# A nanobody against the helical face of a ribosome hibernation factor

Clustered carboxylates are hard to cover, because each one loses water on binding and needs a polar partner in return. This site, on the ribosome hibernation promoting factor of a candidate division Zixibacteria bacterium, set several aspartates beside exposed tyrosines and arginines, so a nanobody had to accommodate both charge and nonpolar surface. All structures and binding outcomes here were computer predictions, based on how a model rated the interface, and none was measured.

Target sequence: MELRITGRRLDLTPEIKDYAETAVAGLDRFFDKIIDTHLILEVEKHRMRAELSVSVHGQQLIAHAETDDLYISIDDVVDKMQRQLKKYNAKMKDYRGMTDEEKKNLAMKLTEEIRENQDQL

Starting nanobody: QVQLVESGGGLVQVGGSLRLSCVVSGSIFSTRRVGWYRQAPGKRREMVADISARGYTNYAGSVKGRFTISRDNAKKTSYLQMNNVKPEDTGVYYCRLLAGKEYWGQGTQVTVSS

Here is the predicted structure of the unmutated complex.
Amino acid sequence: MELRITGRRLDLTPEIKDYAETAVAGLDRFFDKIIDTHLILEVEKHRMRAELSVSVHGQQLIAHAETDDLYISIDDVVDKMQRQLKKYNAKMKDYRGMTDEEKKNLAMKLTEEIRENQDQL
Amino acid sequence: QVQLVESGGGLVQVGGSLRLSCVVSGSIFSTRRVGWYRQAPGKRREMVADISARGYTNYAGSVKGRFTISRDNAKKTSYLQMNNVKPEDTGVYYCRLLAGKEYWGQGTQVTVSS
């Protein structure tokens, strides 16, 4: 799993980088096919936003969190992504025996469904 | 500057229960993820459970359903409730606070006997 971290109007200190890397690396315990991850951190006054993108089977899952503390926002976005990945992985396992093309089509539908449900919250 | 002190370890019978505590010095506790790890003799330290500042929990498969992690931010304390303990739960239990740098306690011994 590769992690890229981008700061917007925020200096990425070693402390922030180390925290984010450790938090995101925890996703590996639960999911074996994570290829790339991208964490975007933004600061606007008292609003600390984190956005995490995770690539699975050629598709992307995205989660957002915003609080008044950057480390809480990082934890929240990782926890939201973990819930999405658990749902995704459970449904992918239900369709054992699929061809690679069928698996890709299912992944696309599942990632769209997961993103749509998160946006409605 | 940040110190972690585990307590509550000891001897417990198979099928019994034990509650571990980790007291953290410093206000940083309330905004950081806390975890419990364990190390059996001759084995590597492994994650048991962790809990985010907002209360989201994660468990190793070997303890899920038996152990419960919690936190009390006012007391700057994390708890690990160990139920239905098994011989493989024997080891030194460590508390970890993640604050960029990892802070570790000195550990508390848990021994499960028949």
């Amino acid at each position: 799993m590769e992690l890229r971290i981008t700061g917007r109007r925020l200096d990425l200190t070693p402390e922030i980088k180390d925290y984010a890397e450790t938090a995101v690396a925890g996703l590996d315990r639960f999911f074996d096919k994570i290829i790339d991850t991208h964490l975007i951190l933004e600061v606007e006054k008292h609003r600390m936003r984190a956005e995490l993108s995770v690539s699975v089977h050629g598709q992307q899952l995205i989660a957002h969190a915003e609080t008044d503390d950057l480390y809480i926002s990082i934890d929240d976005v990782v926890d939201k992504m973990q819930r999405q990945l658990k749902k995704y992985n459970a449904k992918m396992k239900d369709y054992r025996g699929m061809t690679d093309e069928e698996k890709k089509n299912l992944a696309m539908k599942l990632t769209e469904e997961i993103r749509e449900n998160q946006d409605q919250l | 500057q940040v110190q972690l002190v585990e307590s509550g370890g000891g001897l417990v019978q198979v099928g019994g229960s034990l509650r571990l505590s980790c007291v953290v010095s410093g206000s940083i506790f309330s905004t950081r993820r806390v975890g419990w790890y364990r190390q059996a003799p001759g084995k590597r330290r492994e994650m048991v459970a962790d809990i985010s500042a907002r209360g989201y929990t994660n468990y190793a498969g070997s303890v899920k359903g038996r152990f419960t992690i919690s936190r009390d931010n006012a007391k700057k304390t994390s708890y690990l409730q160990m139920n239905n303990v098994k011989p493989e739960d024997t080891g030194v239990y460590y508390c970890r606070l993640l604050a960029g740098k990892e802070y570790w306690g000195q550990g508390t011994q848990v021994t499960v006997s028949s």

Residues were numbered sequentially along each chain, without an antibody numbering scheme. Each candidate was built on and compared with the baseline, the best design up to that point. Substitutions were always in the nanobody.

## The charged contacts

The first candidate, D50N, altered a CDR2 aspartate that formed a salt bridge with target R29. It was predicted to bind more weakly, and the model could not place it reliably. Asparagine has nearly the same shape without the charge, so the lost ion pair was the likely cause.

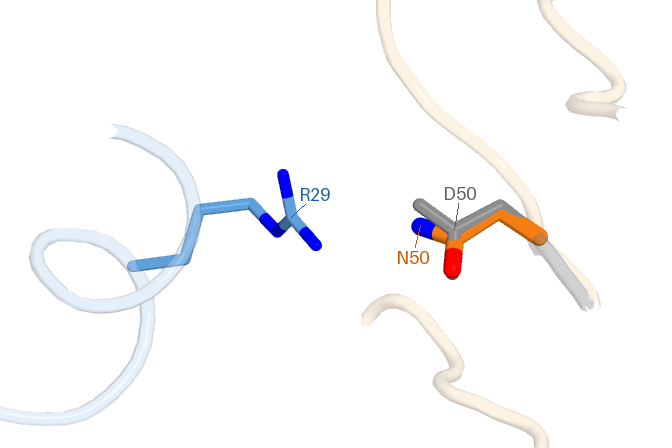
D50N on the baseline pose near target R29, with the old side chain gray, the new one orange and target residues blue. These views use one predicted model apiece and draw its polar contacts as dashes; the discussion ignores those that don't recur across predictions.

R33K + D50Y + R96G touched all three CDRs. R33 had made salt bridges with target D75 and D79 and a backbone hydrogen bond to Y19, D50 had paired with target R29, and R96 had grazed target T22. Predicted affinity fell, and no dependable pose emerged. Disrupted ion pairs were a plausible reason, though no single substitution could be blamed.

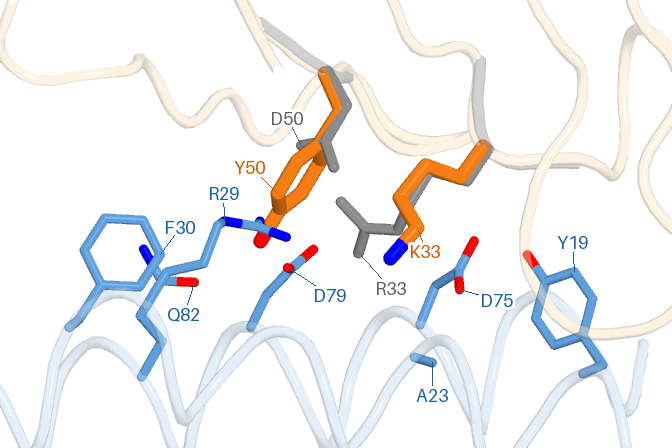
R33K + D50Y on the baseline pose, near target Y19, R29, D75 and D79.

## CDR1 and its neighbors

T31F replaced a CDR1 threonine that rested against target D69 and I72. This candidate scored below the baseline and had no trustworthy placement. A phenyl ring may have been too bulky there, and it offered the aspartate nothing polar.

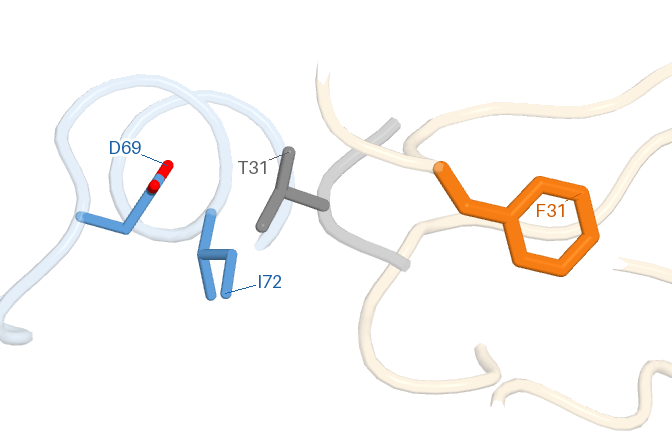
T31F on the baseline pose, beside target D69 and I72.

T31S + R54K + Y59E combined the same position with two in CDR2, where R54 lay against target I72 and formed a salt bridge with D76, while Y59 had no lasting contact. By the model, binding became less likely, and the pose was uncertain. Serine lacks threonine's methyl group, lysine has fewer hydrogen-bond donors than arginine, and glutamate adds negative charge near an acidic target; any of these could have mattered.

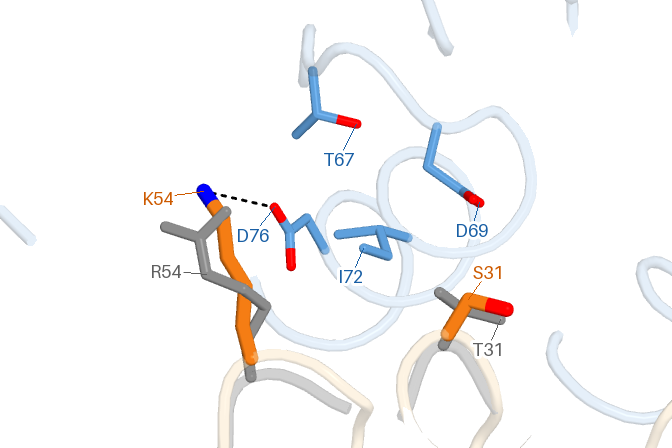
T31S + R54K with target D69, I72 and D76.

T31A shortened the side chain that met target D69 and I72. Predicted affinity dropped, again without a reliable pose. Since both a larger and a smaller residue had fared worse, threonine's size or hydroxyl group probably suited this spot.

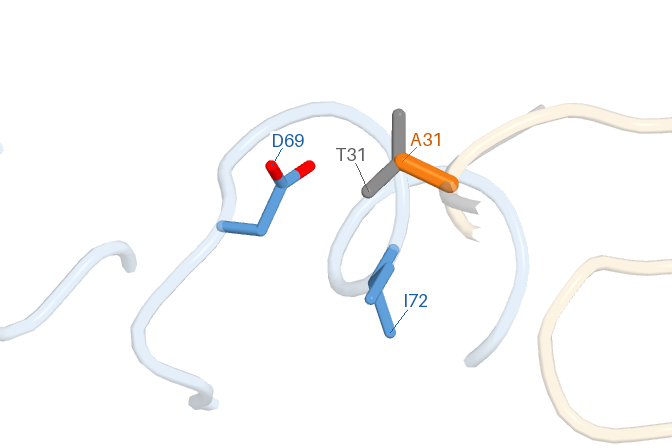
T31A on the baseline pose, beside target D69 and I72.

Next door, R32 lay against target Y19 and Y71, and R32Y offered those rings an aromatic partner. The candidate was predicted to bind more weakly, and its position on the target was unresolved. Arginine can lay its cationic end against aromatic rings, which tyrosine may not have made up for.

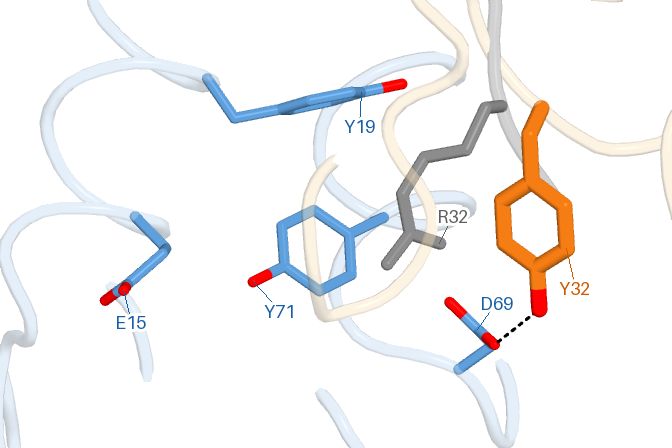
R32Y among target E15, Y19, D69 and Y71.

R32Q presented the same two tyrosines with a neutral amide. It scored below the baseline, with no firm pose. Both replacements had removed a long, positive side chain, suggesting that reach or charge mattered at this acid-flanked patch.

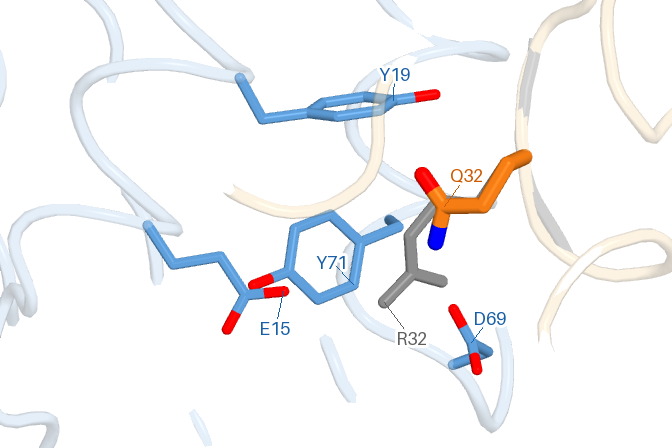
R32Q on the baseline pose, among target E15, Y19, D69 and Y71.

## CDR3 and the tip of CDR2

G100Y added a ring at a CDR3 glycine that only brushed target E15, D18 and Y19. The model judged this candidate more likely to bind, and it became the baseline. Y100 held no persistent contact with the target, so contacts did not explain the gain. Replacing glycine may have restricted the loop's motion.

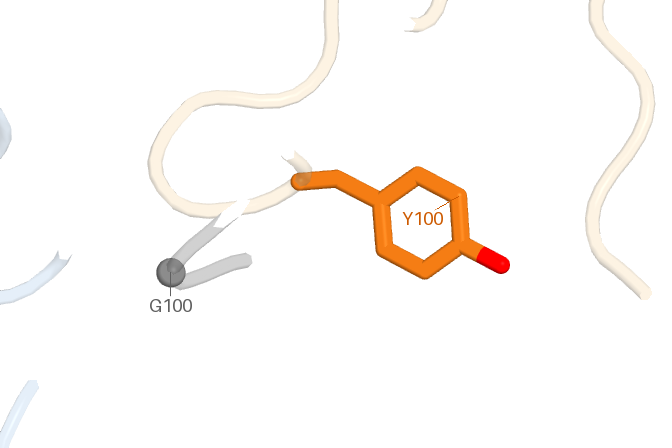
G100Y with the old binder overlaid on the new pose and no target residue near enough to draw.

In A53V + R54W + A99P, A53 had skimmed target D75, R54 had paired with target D76, and A99 had rested on target Y19 and Y71. Predicted affinity rose, and all three were carried forward. V53 now pressed against D75 and made a backbone hydrogen bond to it, W54 only grazed I72, D76 and D79, and P99 added E15 to the tyrosine contacts. Closer packing and a stiffer CDR3 may have outweighed the lost salt bridge, but the contributions could not be separated.

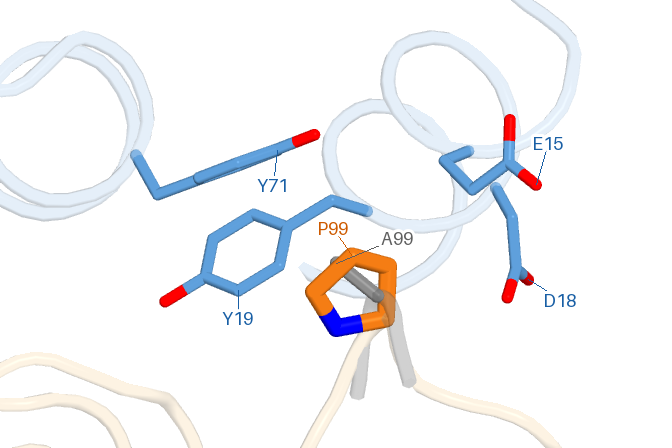
A99P beside target E15, D18, Y19 and Y71.

W54Y exchanged the tryptophan loosely touching target I72, D76 and D79 for a smaller ring. It was predicted to bind more tightly and became the baseline. Y54 settled against I72 and D76, perhaps because a slimmer side chain with a polar tip fitted this acidic surface better.

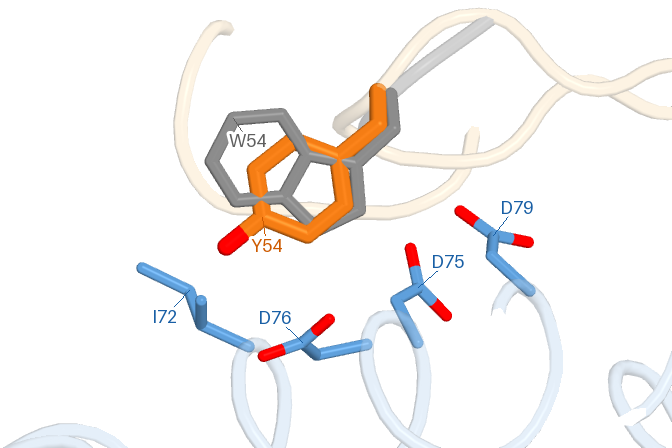
W54Y with target I72, D75, D76 and D79.

## CDR3 along the target helix

L98T put a shorter, polar residue in place of a leucine nestled against target Y19 and T22. It scored far below the baseline, and the model found no convincing pose. The loss of nonpolar surface was the probable cause.

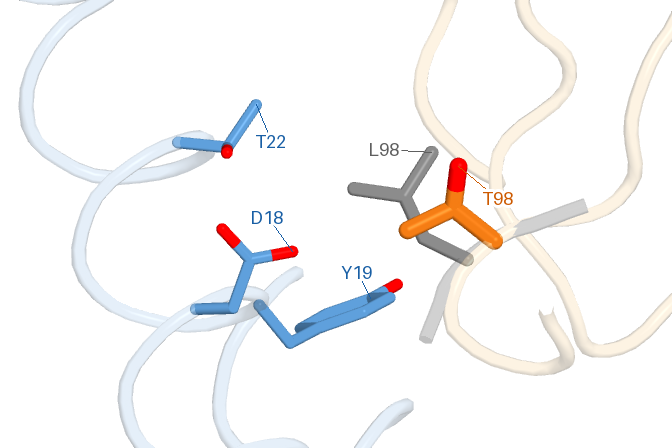
L98T near target D18, Y19 and T22.

L98I shifted the branch point of the side chain lying on target Y19 and T22. Predicted affinity was essentially unchanged, and leucine stayed. I98 kept both contacts, suggesting that hydrophobic bulk mattered more than exact shape.

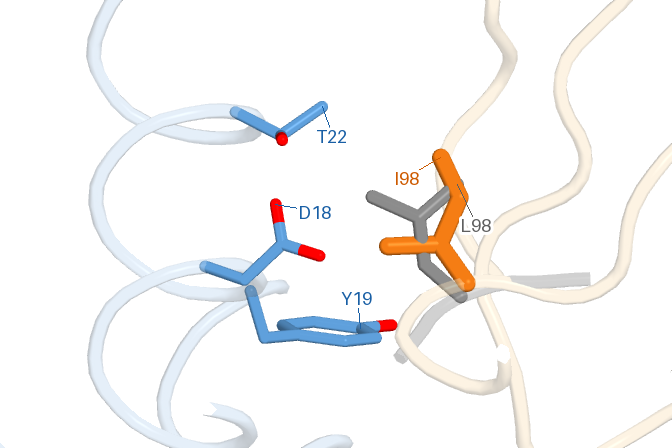
L98I near target D18, Y19 and T22.

L98D brought a carboxylate to the same Y19 and T22 patch. Binding became much less likely, by the model, and no pose was reliable. Aspartate would be costly to bury and might also repel target D18. Together, these three candidates pointed to a hydrophobic requirement.

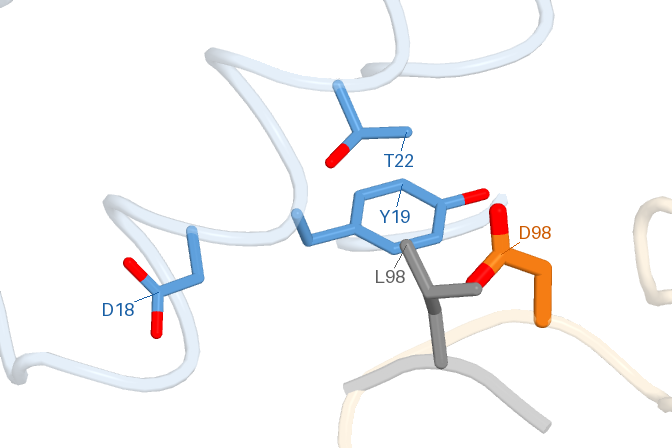
L98D near target D18, Y19 and T22.

P99S replaced the proline that sat against target E15, Y19 and Y71. Predicted affinity fell sharply, leaving the placement uncertain. Serine probably gave up both the ring's packing against the tyrosines and its restraint on the backbone.

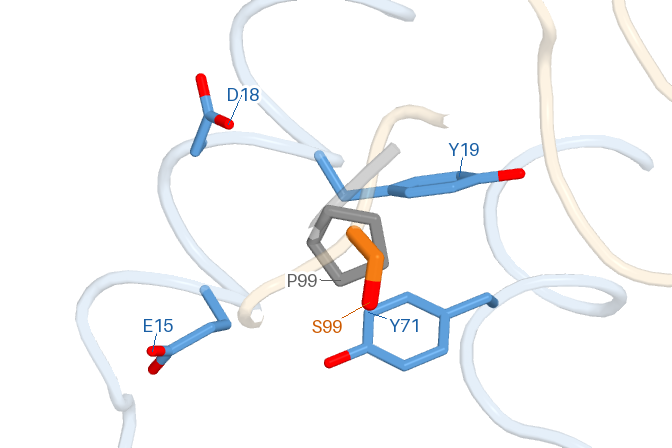
P99S on the baseline pose, near target E15, Y19 and Y71.

## The center of the site and its rim

In this baseline, R33 lay along target Y19 and A23, kept its backbone hydrogen bond to Y19, and formed a salt bridge with D75. R33F made it aromatic. The candidate was predicted to bind far more weakly and could not be placed with confidence. Phenylalanine could supply packing but no charge to match D75, a likely reason for the loss.

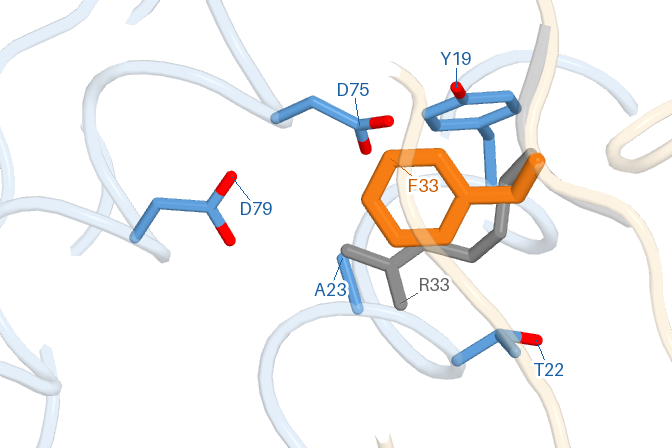
R33F on the baseline pose, among target Y19, A23, D75 and D79.

V53A + Y56R + P99Y altered the valine on target D75, the proline on target E15, Y19 and Y71, and a tyrosine that covered target D79, Q82 and R83 while hydrogen-bonding to R83. It scored far below the baseline, with no settled pose. Arginine near R83 might have been repelled, and the other two changes might have disturbed packing, but none was tested alone.

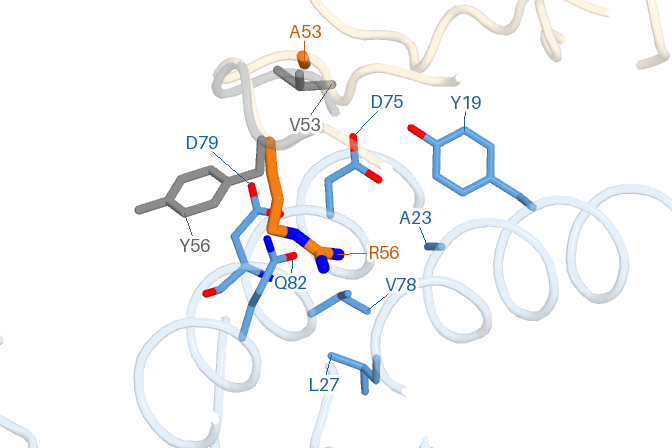
V53A + Y56R on the baseline pose, with target D75, D79 and Q82.

T31I + Y59W + L98H changed residues that respectively rested on target I72, brushed R29, and lay on Y19 and T22. The model rated it much less likely to bind and gave no dependable pose. A polar histidine at position 98 fitted the earlier pattern of losses, although the other substitutions could have contributed.

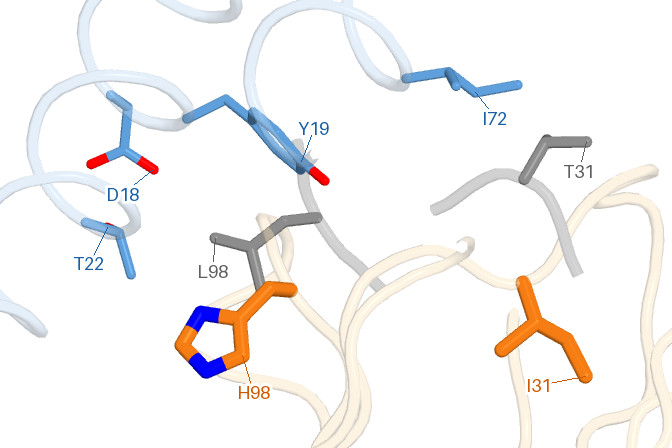
T31I + L98H with target D18, Y19, T22 and I72.

R33G removed the side chain spanning target Y19, A23 and D75. Predicted affinity fell steeply, and the pose became unreliable. Glycine could still offer a backbone hydrogen bond, so the missing charge and packing, or added flexibility, probably explained the result.

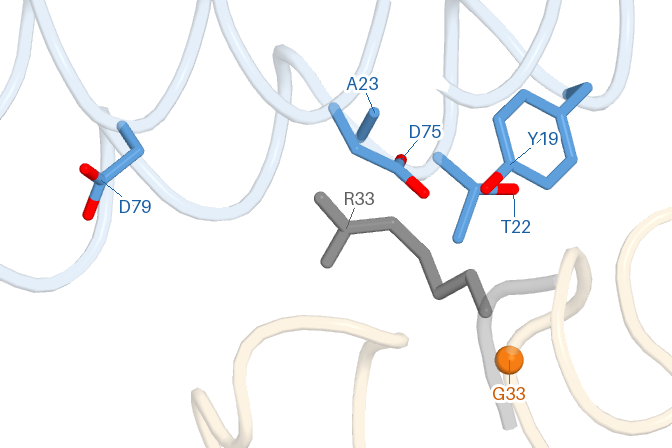
R33G near target Y19, A23, D75 and D79.

Y54N put a small amide where the ring had leaned on target I72 and D76. This candidate was predicted to bind more tightly and was kept. N54 formed hydrogen bonds with target D76 and D79, which suggested that polar partners served these carboxylates better than aromatic cover.

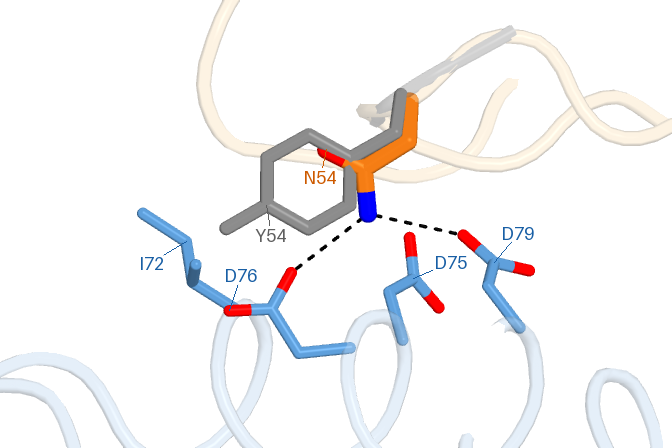
Y54N with target I72, D75, D76 and D79.

## The whole interface

The best design carried A53V + R54N + A99P + G100Y. It scored far above the starting nanobody, with a confidently predicted interface.

Final nanobody: QVQLVESGGGLVQVGGSLRLSCVVSGSIFSTRRVGWYRQAPGKRREMVADISVNGYTNYAGSVKGRFTISRDNAKKTSYLQMNNVKPEDTGVYYCRLLPYKEYWGQGTQVTVSS

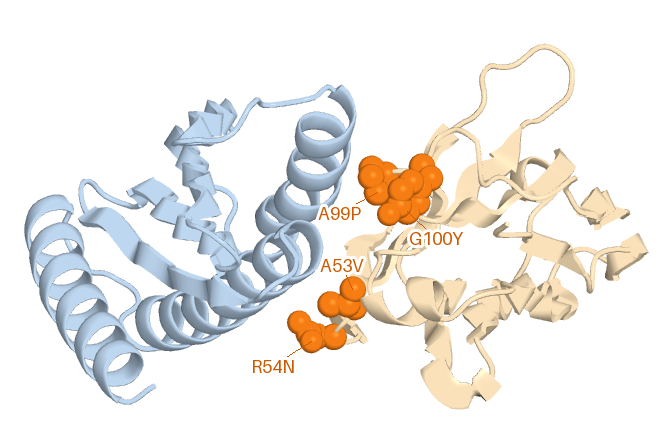
The final complex, with the target pale blue, the nanobody pale orange and the substituted side chains as orange spheres.

The predictions favored a mix of polar and nonpolar partners. Around target D75, D76 and D79, they favored the nanobody's R33 for charge and packing, a small hydrogen-bonding amide at 54, and support from S52, V53 and Y56. Around target Y19, T22 and Y71, they favored leucine or isoleucine at 98 and proline at 99. T31 covered target I72, while R32 lay on Y71 and paired with D69, and R96 paired with target D18. Tyrosine was preferred to glycine at 100 despite making no steady contact. D50 seemed to matter early, although its salt bridge was not among the final contacts.

The changes to avoid, by these predictions, were removing arginine at 32 or 33, putting polar or acidic residues at 98, trading proline for serine at 99, and swapping T31 for alanine or phenylalanine.